# Reshaping a nanobody's interface with FliT

The starting design was a 121-residue nanobody (VHH) modelled against a helical surface of the protein FliT from Marinobacter. All structures and binding effects here were predicted by computer, and experiments might show something different.

Target sequence: MTNDAHEALARLDERIDQLQRALEARDWTRLGELNADVRTLIDPVMDAMEQRQLAPTEVQKRLRTLEQFVQQADSKAREARDEAREALEQVGQNRKAASTYARVSGRDRS

Starting design: QVQLVESGGGLVQPGGSLRLSCAASGFTFSDHSMNWVRQPPGKGLEWVSGINASGSLTTYADSVEGRFTIIRDNDKKMVYLQMTSLKTEDTAVYYCARYRDSGGTLTLVHEGQGTQVTVSS

Modelled complex:
């Protein structure tokens, strides 16, 4: 197999683009699928850098982009969870209110 | 049908500047990385620069780092190469190119006629 450093970098860059598109679409299932083997794309890039076939600054640029991506993904995931939590809290408050009305109504049965 | 049409080449003196353009059609441009390659007189193809699909990541050959800038416009399906501080060794036919995936191997393919850049005093 040809060990082309530019090919390895191109494969990593393609995955970064795919990850970013999946995050923008909030496609969590696709995001998980794409993330599962990112390490297998990073390893050949790190090998190429160690063999001086890629500049460390170019590799570091990709690693920083991935780190920023993880932070953005965590933030968007927290936003989605917080929205669901707020909705569930309102359901709880409505259930509390209904329970209070039921208690008040029922105590007139003497 | 994939088409890549290069333009913007010409004759320029050493130290000069030039901007090459590549118009793309026949594929989903915004899903693909794009590259510039060049062929100096009597020599084989040499990779020059690459840019990922979103345009957020760029790469340059050592010989052009700091002098050339690759840019893309996904709305217009264009890729550009801004060249500054040109040297006589930059003389070549320049092609834009993309990777094609063939059985797990990426092959860098150019489709157009290229554009001639000549750097001469």
């Amino acid at each position: 197999m040809t060990n082309d450093a530019h090919e390895a970098l191109a494969r990593l860059d393609e995955r970064i683009d795919q990850l970013q598109r999946a995050l923008e679409a909030r496609d969590w299932t696709r995001l998980g699928e794409l993330n599962a083997d990112v390490r297998t794309l990073i390893d050949p890039v790190m090998d190429a850098m160690e063999q001086r076939q890629l500049a460390p600054t170019e590799v570091q640029k990709r690693l920083r982009t991935l780190e920023q991506f993880v932070q953005q993904a965590d933030s968007k995931a927290r936003e989605a969870r917080d929205e669901a939590r707020e909705a569930l809290e309102q359901v709880g408050q409505n259930r509390k209110a209904a329970s209070t009305y039921a208690r008040v109504s029922g105590r007139d049965r003497s | 049908q994939v088409q890549l049409v290069e333009s913007g080449g010409g004759l320029v003196q050493p130290g000069g500047s030039l901007r090459l353009s590549c118009a793309a059609s026949g594929f989903t441009f915004s899903d693909h990385s794009m590259n510039w390659v060049r062929q100096p007189p009597g020599k084989g193809l040499e990779w020059v620069s690459g840019i990922n699909a979103s345009g957020s990541l760029t790469t340059y050959a050592d010989s052009v780092e700091g002098r050339f800038t690759i840019i893309r416009d996904n709305d217009k399906k264009m890729v550009y190469l801004q060249m500054t501080s040109l040297k006589t060794e930059d003389t070549a036919v320049y092609y834009c190119a993309r990777y094609r995936d063939s059985g797990g191997t990426l092959t860098l393919v150019h489709e157009g006629q290229g554009t001639q850049v000549t750097v001469s005093s």

Numbering runs sequentially along each chain, without an antibody scheme. The binder's Asn52, Ala53 and Ser54 gathered around FliT's Asp17, while its Leu57, Thr58 and Thr59 lay across the target's Leu9, Asp13, Lys61 and Arg62. Binder residues Trp47 and Tyr99 rested on FliT's His6 and Ala10, and the binder's Gly104 and Leu106 made backbone hydrogen bonds to the target's Arg11 and Glu7.

Each variant was built from, and compared with, the best design so far, called the baseline.

## The center of the site and its rim

The first replacement was T59R, at a binder threonine that lay against FliT's Leu9. The prediction suggested better binding, and this variant became the baseline. Arg59 kept that contact, reached the target's Ala10 and formed a salt bridge with its Asp13. The added packing and charge pairing probably outweighed the cost of sitting near FliT's positive Arg62.

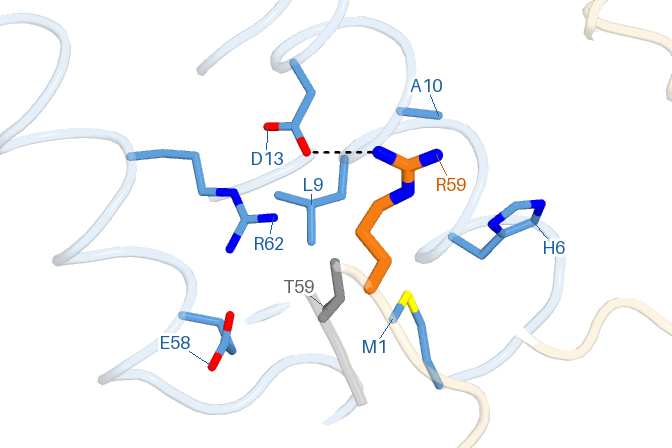
T59R near FliT's Leu9, Ala10, Asp13 and Arg62, with the old side chain gray, the new one orange and target residues blue. Dashes in these pictures mark polar contacts in a single prediction; only those that persist from model to model count as bonds in the text.

T105I changed a threonine that only grazed the target's Glu7 and Arg11. Relative to the baseline, it made a roughly equivalent predicted binder and was not kept. Ile105 merely brushed Arg11, so this side chain was probably too peripheral to matter much.

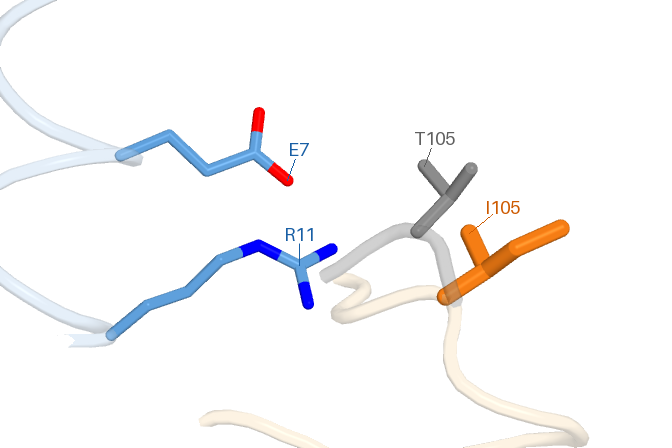
T105I beside FliT's Glu7 and Arg11.

R59K exchanged the arginine paired with FliT's Asp13 for another positive residue. Bearing lysine, the binder was predicted to bind far less strongly, and Arg59 stayed. No reliable pose emerged. Charge alone seemed insufficient, perhaps because lysine lacks arginine's flat, multiply hydrogen-bonding guanidinium group.

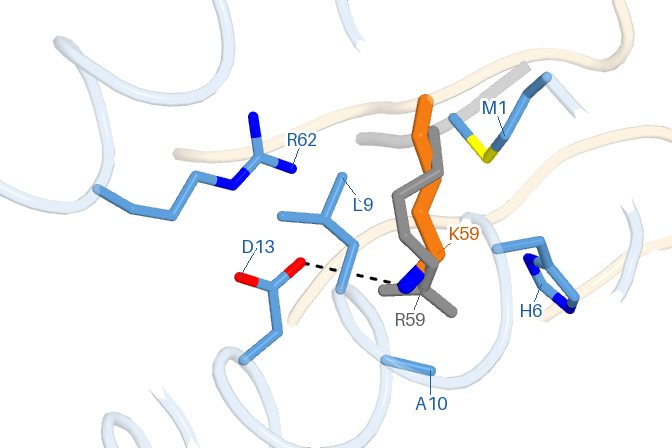
R59K among FliT's Leu9, Ala10, Asp13 and Arg62.

## The patch around FliT's Asp13, Ile16 and Arg62

L57F enlarged a leucine that touched the target's Asp13, Ile16 and Arg62. This was a predicted gain for binding and was carried forward. Phe57 held those contacts and extended to FliT's Lys61 and Thr65, although the binder's Ala53 stopped packing against the target's Asp17. The broad ring likely suited the surface formed by isoleucine and the carbon stems of charged side chains.

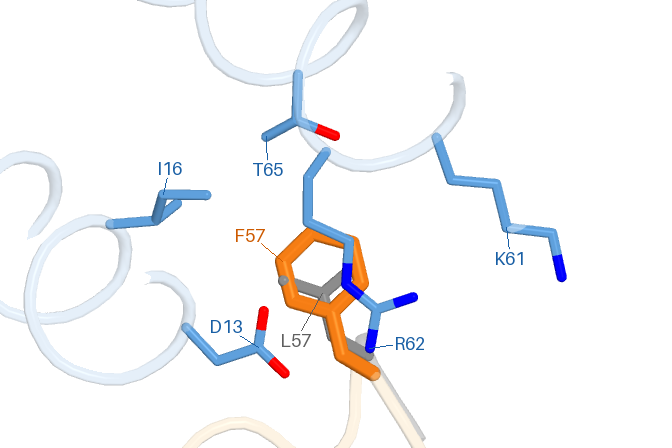
L57F against FliT's Asp13, Ile16, Lys61, Arg62 and Thr65.

F57S put a small polar group in place of the ring covering that patch. It greatly weakened computed binding and was discarded. Ser57 found no lasting contact and the binder shifted, gaining contacts with FliT's Arg11, Glu14 and Arg21 while its own Asn52 let go of the target's Asp17. The ring may therefore have helped set the binder's position.

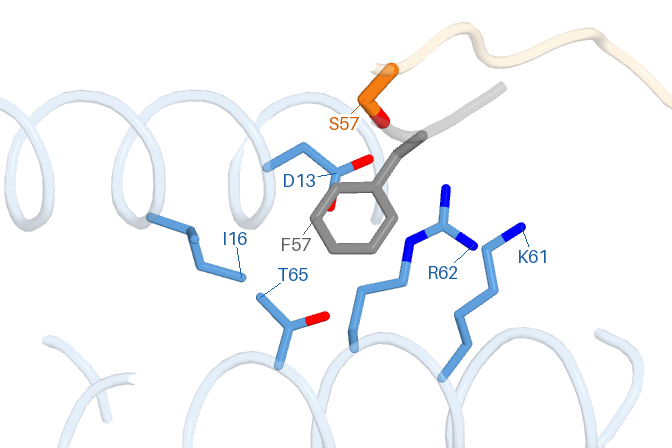
F57S with FliT's Asp13, Ile16, Lys61, Arg62 and Thr65.

The next variant combined F57H, at the same ring, with Y99L, at a tyrosine that touched FliT's Ala10 and now hydrogen-bonded to its His6. With both swapped in, the nanobody ended up a far weaker predicted binder, so neither was kept. It could not be placed confidently, and the two effects could not be separated.

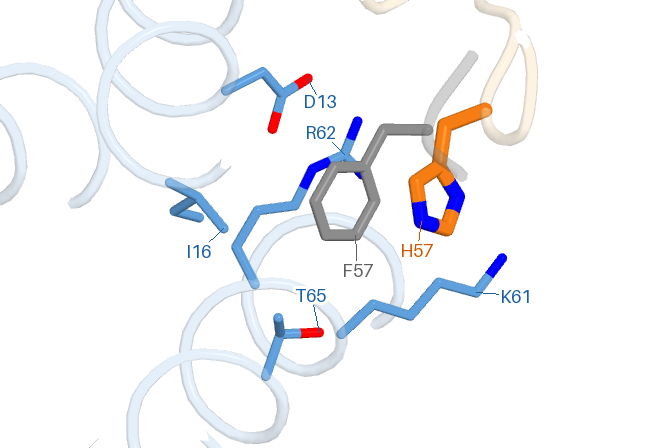
F57H facing FliT's Asp13, Ile16 and Arg62.

## Along FliT's first helix and the neighboring patch

R59N shortened the arginine, which in this baseline lay against FliT's Met1, Leu9 and Ala10, hydrogen-bonded to His6 and paired with Asp13. Modelling suggested poorer binding, and the baseline stood. Asn59 touched only the target's Met1, presumably lacking the reach and charge for the rest.

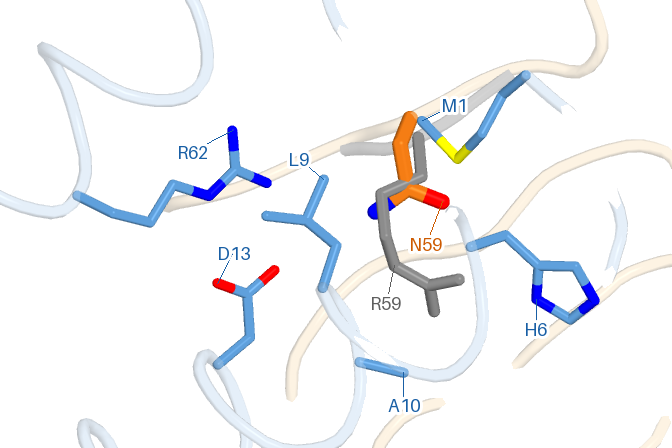
R59N near FliT's Met1, His6, Leu9, Ala10 and Asp13.

F57Y added a hydroxyl to the ring over FliT's Ile16, while T58V changed a residue whose backbone hydrogen-bonded to the target's Arg62. Compared with the baseline, the pair made a much poorer predicted binder and was dropped. Without a dependable pose, contacts could not explain the loss or assign it to either replacement.

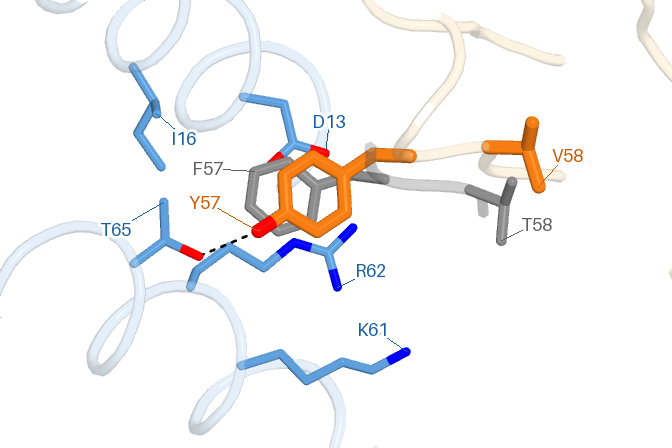
F57Y and T58V beside FliT's Ile16, Lys61, Arg62 and Thr65.

S54T altered a serine hydrogen-bonded to FliT's Asp17, and Y99F removed the hydroxyl from the tyrosine contacting the target's His6 and Ala10. Carrying both, the binder was expected to bind far less strongly, and neither was retained. Its placement was uncertain and the cause unresolved, but even conservative replacements could evidently be costly.

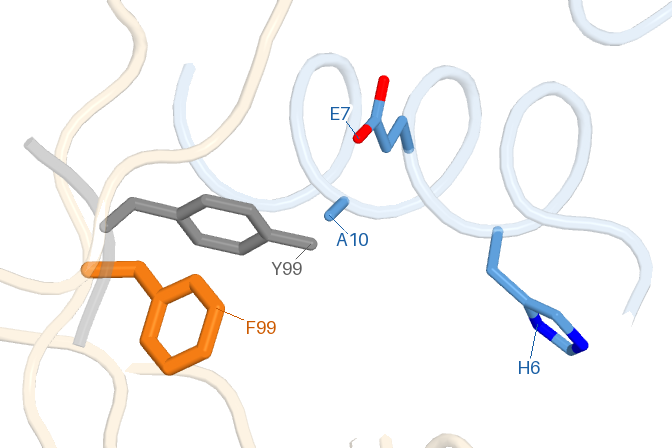
Y99F next to FliT's His6, Glu7 and Ala10.

R59T restored the original threonine in place of the arginine bridging to FliT's Asp13. The model counted this a large loss, so arginine remained. Thr59 only skimmed the target's Leu9 and Arg62, suggesting that Phe57 could not make up for the missing arginine contacts.

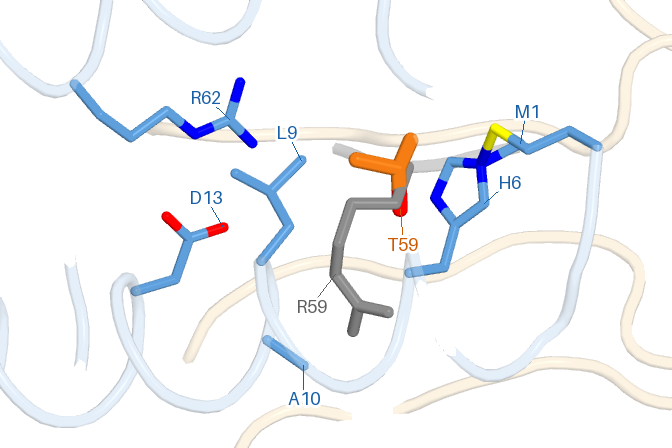
R59T with FliT's Leu9, Asp13 and Arg62.

F57Q substituted a flexible amide for the ring spanning FliT's Ile16 patch. It sharply weakened predicted binding and was set aside. No trustworthy pose was found, leaving lost ring packing as a plausible but unconfirmed reason.

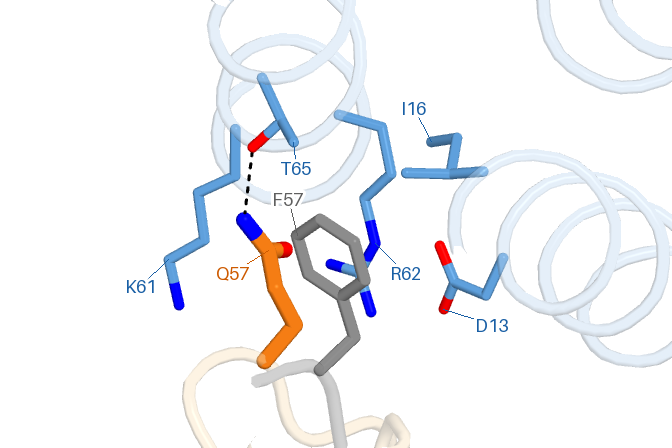
F57Q near FliT's Asp13, Ile16, Lys61, Arg62 and Thr65.

S56W enlarged a serine that grazed FliT's Asp17, and R59V removed the arginine paired with the target's Asp13. With these in place, the nanobody came out a much weaker binder in the model, and both were rejected. The pose was unsettled, so added bulk, the missing salt bridge or both might have been responsible.

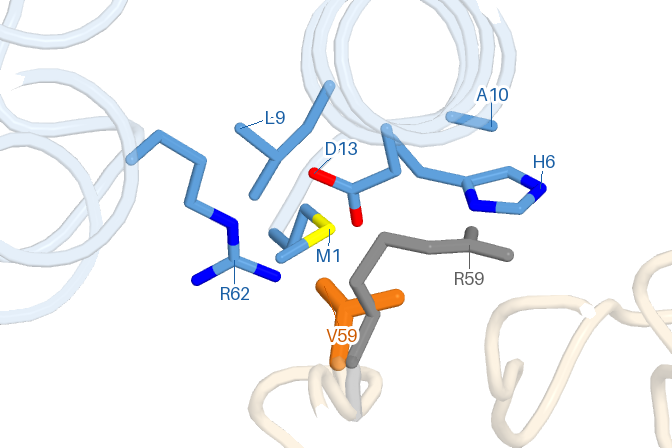
R59V laid onto the earlier design's pose, near FliT's Leu9, Ala10 and Asp13.

R59I put a branched hydrophobic residue where arginine contacted FliT's Leu9, Ala10 and Asp13. The calculation suggested far poorer binding, leaving the baseline unchanged. There was no reliable structure to inspect, but hydrophobic bulk apparently could not substitute for arginine's reach and polar tip.

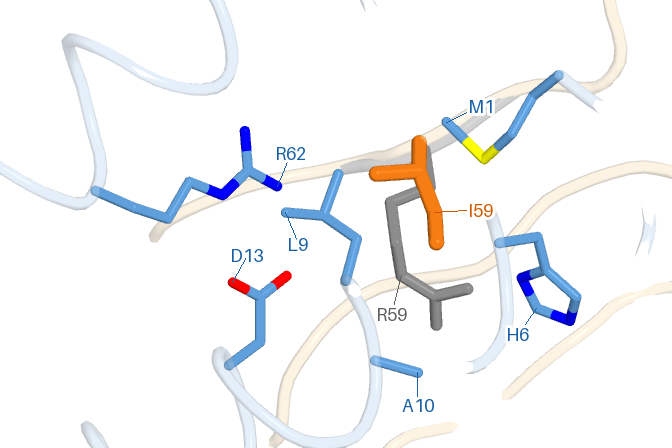
R59I laid onto the earlier design's pose, with FliT's His6, Leu9, Ala10 and Asp13.

R59K, at that same arginine, was then paired with G104A, at a glycine whose backbone hydrogen-bonded to FliT's Arg11. Against the baseline, this was a far poorer predicted binder and was not adopted. It had no convincing pose. Lysine alone had been very costly earlier, so the effect of Ala104 remained unknown.

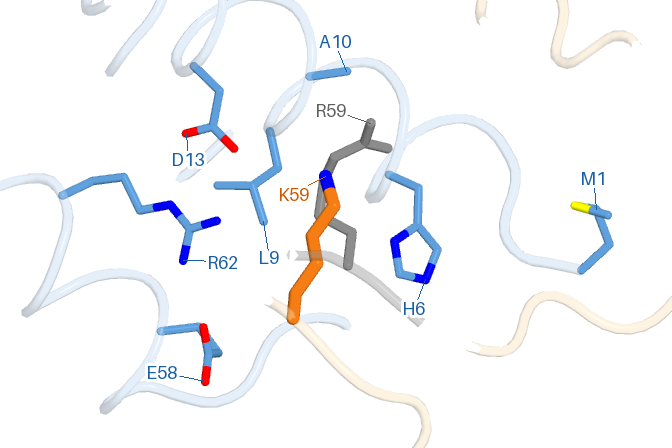
R59K beside FliT's Leu9, Asp13, Glu58 and Arg62.

## The charged stretch from FliT's Glu14 to Arg21

S33G changed a serine with no stable target contact, while N52S shortened an asparagine that lay against FliT's Asp17 and hydrogen-bonded to it. Bearing both, the binder was predicted to bind more strongly and became the baseline. Ser52 kept the hydrogen bond, Gly33 lightly touched the target's Glu14, and Arg59 lost its bond to FliT's His6. These contacts did not explain the gain. Smaller residues may have let the surfaces settle together, but neither replacement could be credited alone.

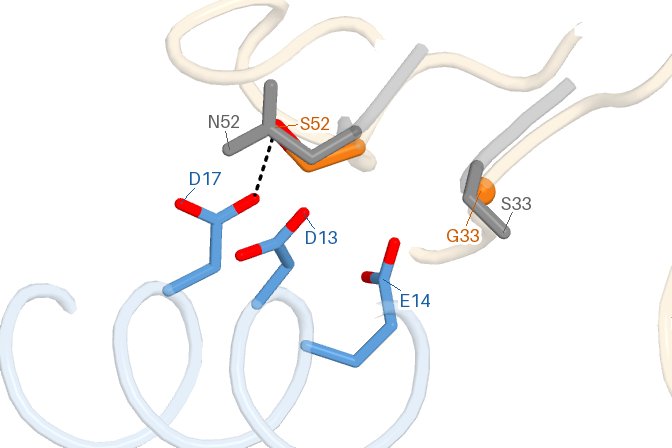
N52S and S33G near FliT's Asp13, Glu14 and Asp17.

I51P changed an isoleucine that brushed FliT's Glu14, and S52M replaced the serine bonded to the target's Asp17. Together they were a large predicted loss and were discarded. The binder moved: Pro51 met FliT's Ala10 and Asp13, Met52 found no steady partner, and the binder's Ala53, Ser54 and Thr58 lost backbone hydrogen bonds to the target. New contacts, including a salt bridge from binder Asp101 to target Arg15, apparently could not compensate.

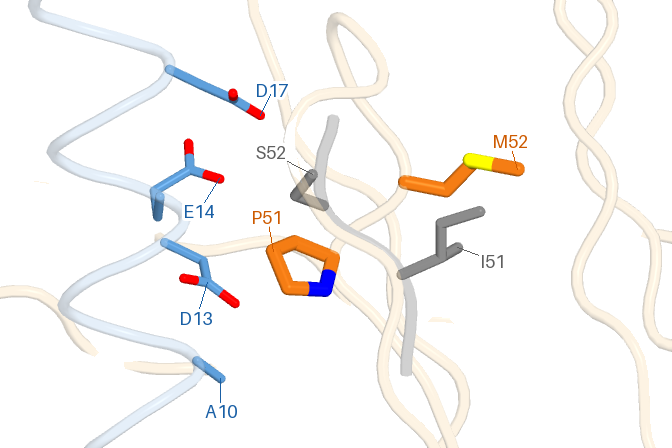
I51P and S52M with FliT's Ala10, Asp13, Glu14 and Asp17.

D31E lengthened an aspartate that formed a salt bridge with FliT's Arg21. It left computed binding about as it was, so Asp31 stayed. Glu31 rested against the same arginine without the bridge, hinting that this charge pair was not decisive.

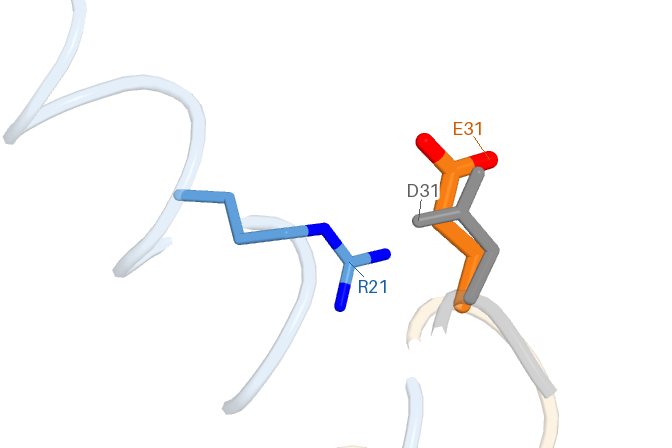
D31E beside FliT's Arg21.

## FliT's Ile16 patch and Arg21 edge

F57Q was applied to the baseline carrying Gly33 and Ser52, where the ring still covered FliT's Asp13, Ile16, Lys61, Arg62 and Thr65. With glutamine swapped in, the nanobody ended up a weaker predicted binder, and Phe57 stayed. The loss was milder than before. Gln57 touched the target's Asp13 and hydrogen-bonded to its Arg62, and the binder's Ser56 gained a bond to FliT's Asp17. These polar contacts seemingly fell short of the ring's broad packing.

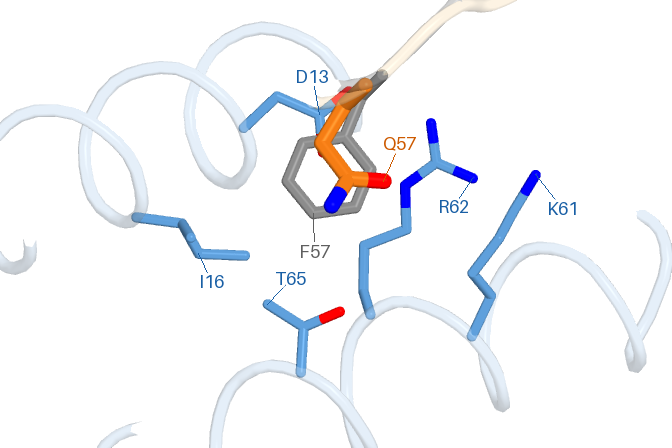
F57Q among FliT's Asp13, Ile16 and Arg62.

D31E and F57Q were combined, changing both the partner of FliT's Arg21 and the ring over its Ile16. The prediction suggested poorer binding, and neither was kept. Glu31 only grazed the target's Arg21, Gln57 repeated its contacts, and the binder's Asp62 gained a backbone hydrogen bond with FliT's Met1. Given the single replacements, F57Q probably accounted for the loss.

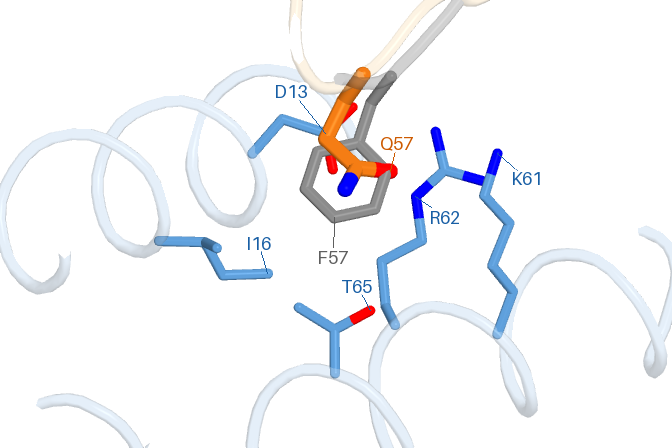
F57Q facing FliT's Asp13, Ile16, Lys61, Arg62 and Thr65.

## The whole interface

The best design carried S33G, N52S, L57F and T59R. It was predicted to bind far better than the start, with a confidently modelled interface.

Final design: QVQLVESGGGLVQPGGSLRLSCAASGFTFSDHGMNWVRQPPGKGLEWVSGISASGSFTRYADSVEGRFTIIRDNDKKMVYLQMTSLKTEDTAVYYCARYRDSGGTLTLVHEGQGTQVTVSS

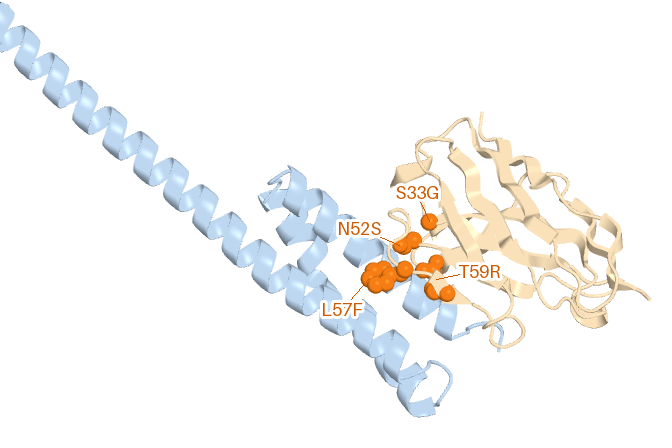
The final complex, with FliT pale blue, the binder pale orange and side chains that differ from the start as orange spheres.

The predictions favored two anchors on the binder. At position 59 they favored arginine, lying along FliT's Leu9 and Ala10 and pairing with its Asp13, over lysine, asparagine, threonine or isoleucine. At position 57 they favored phenylalanine, spread over the target's Ile16 patch, over leucine, serine or glutamine.

Around these anchors, they favored the small pair Gly33 and Ser52, with binder residues 52 to 54 hydrogen-bonding to FliT's Asp17. Backbone bonds from the binder's Thr58 and Gly104 and packing by its Trp47, Tyr99 and Leu106 rounded out the interface, while the replacements tried at 31 and 105 mattered little. The changes to avoid, by these predictions, were small or polar side chains at 57, loss of the arginine at 59, and combinations such as I51P with S52M that pulled the binder's backbone away from FliT's Asp17 and Arg62.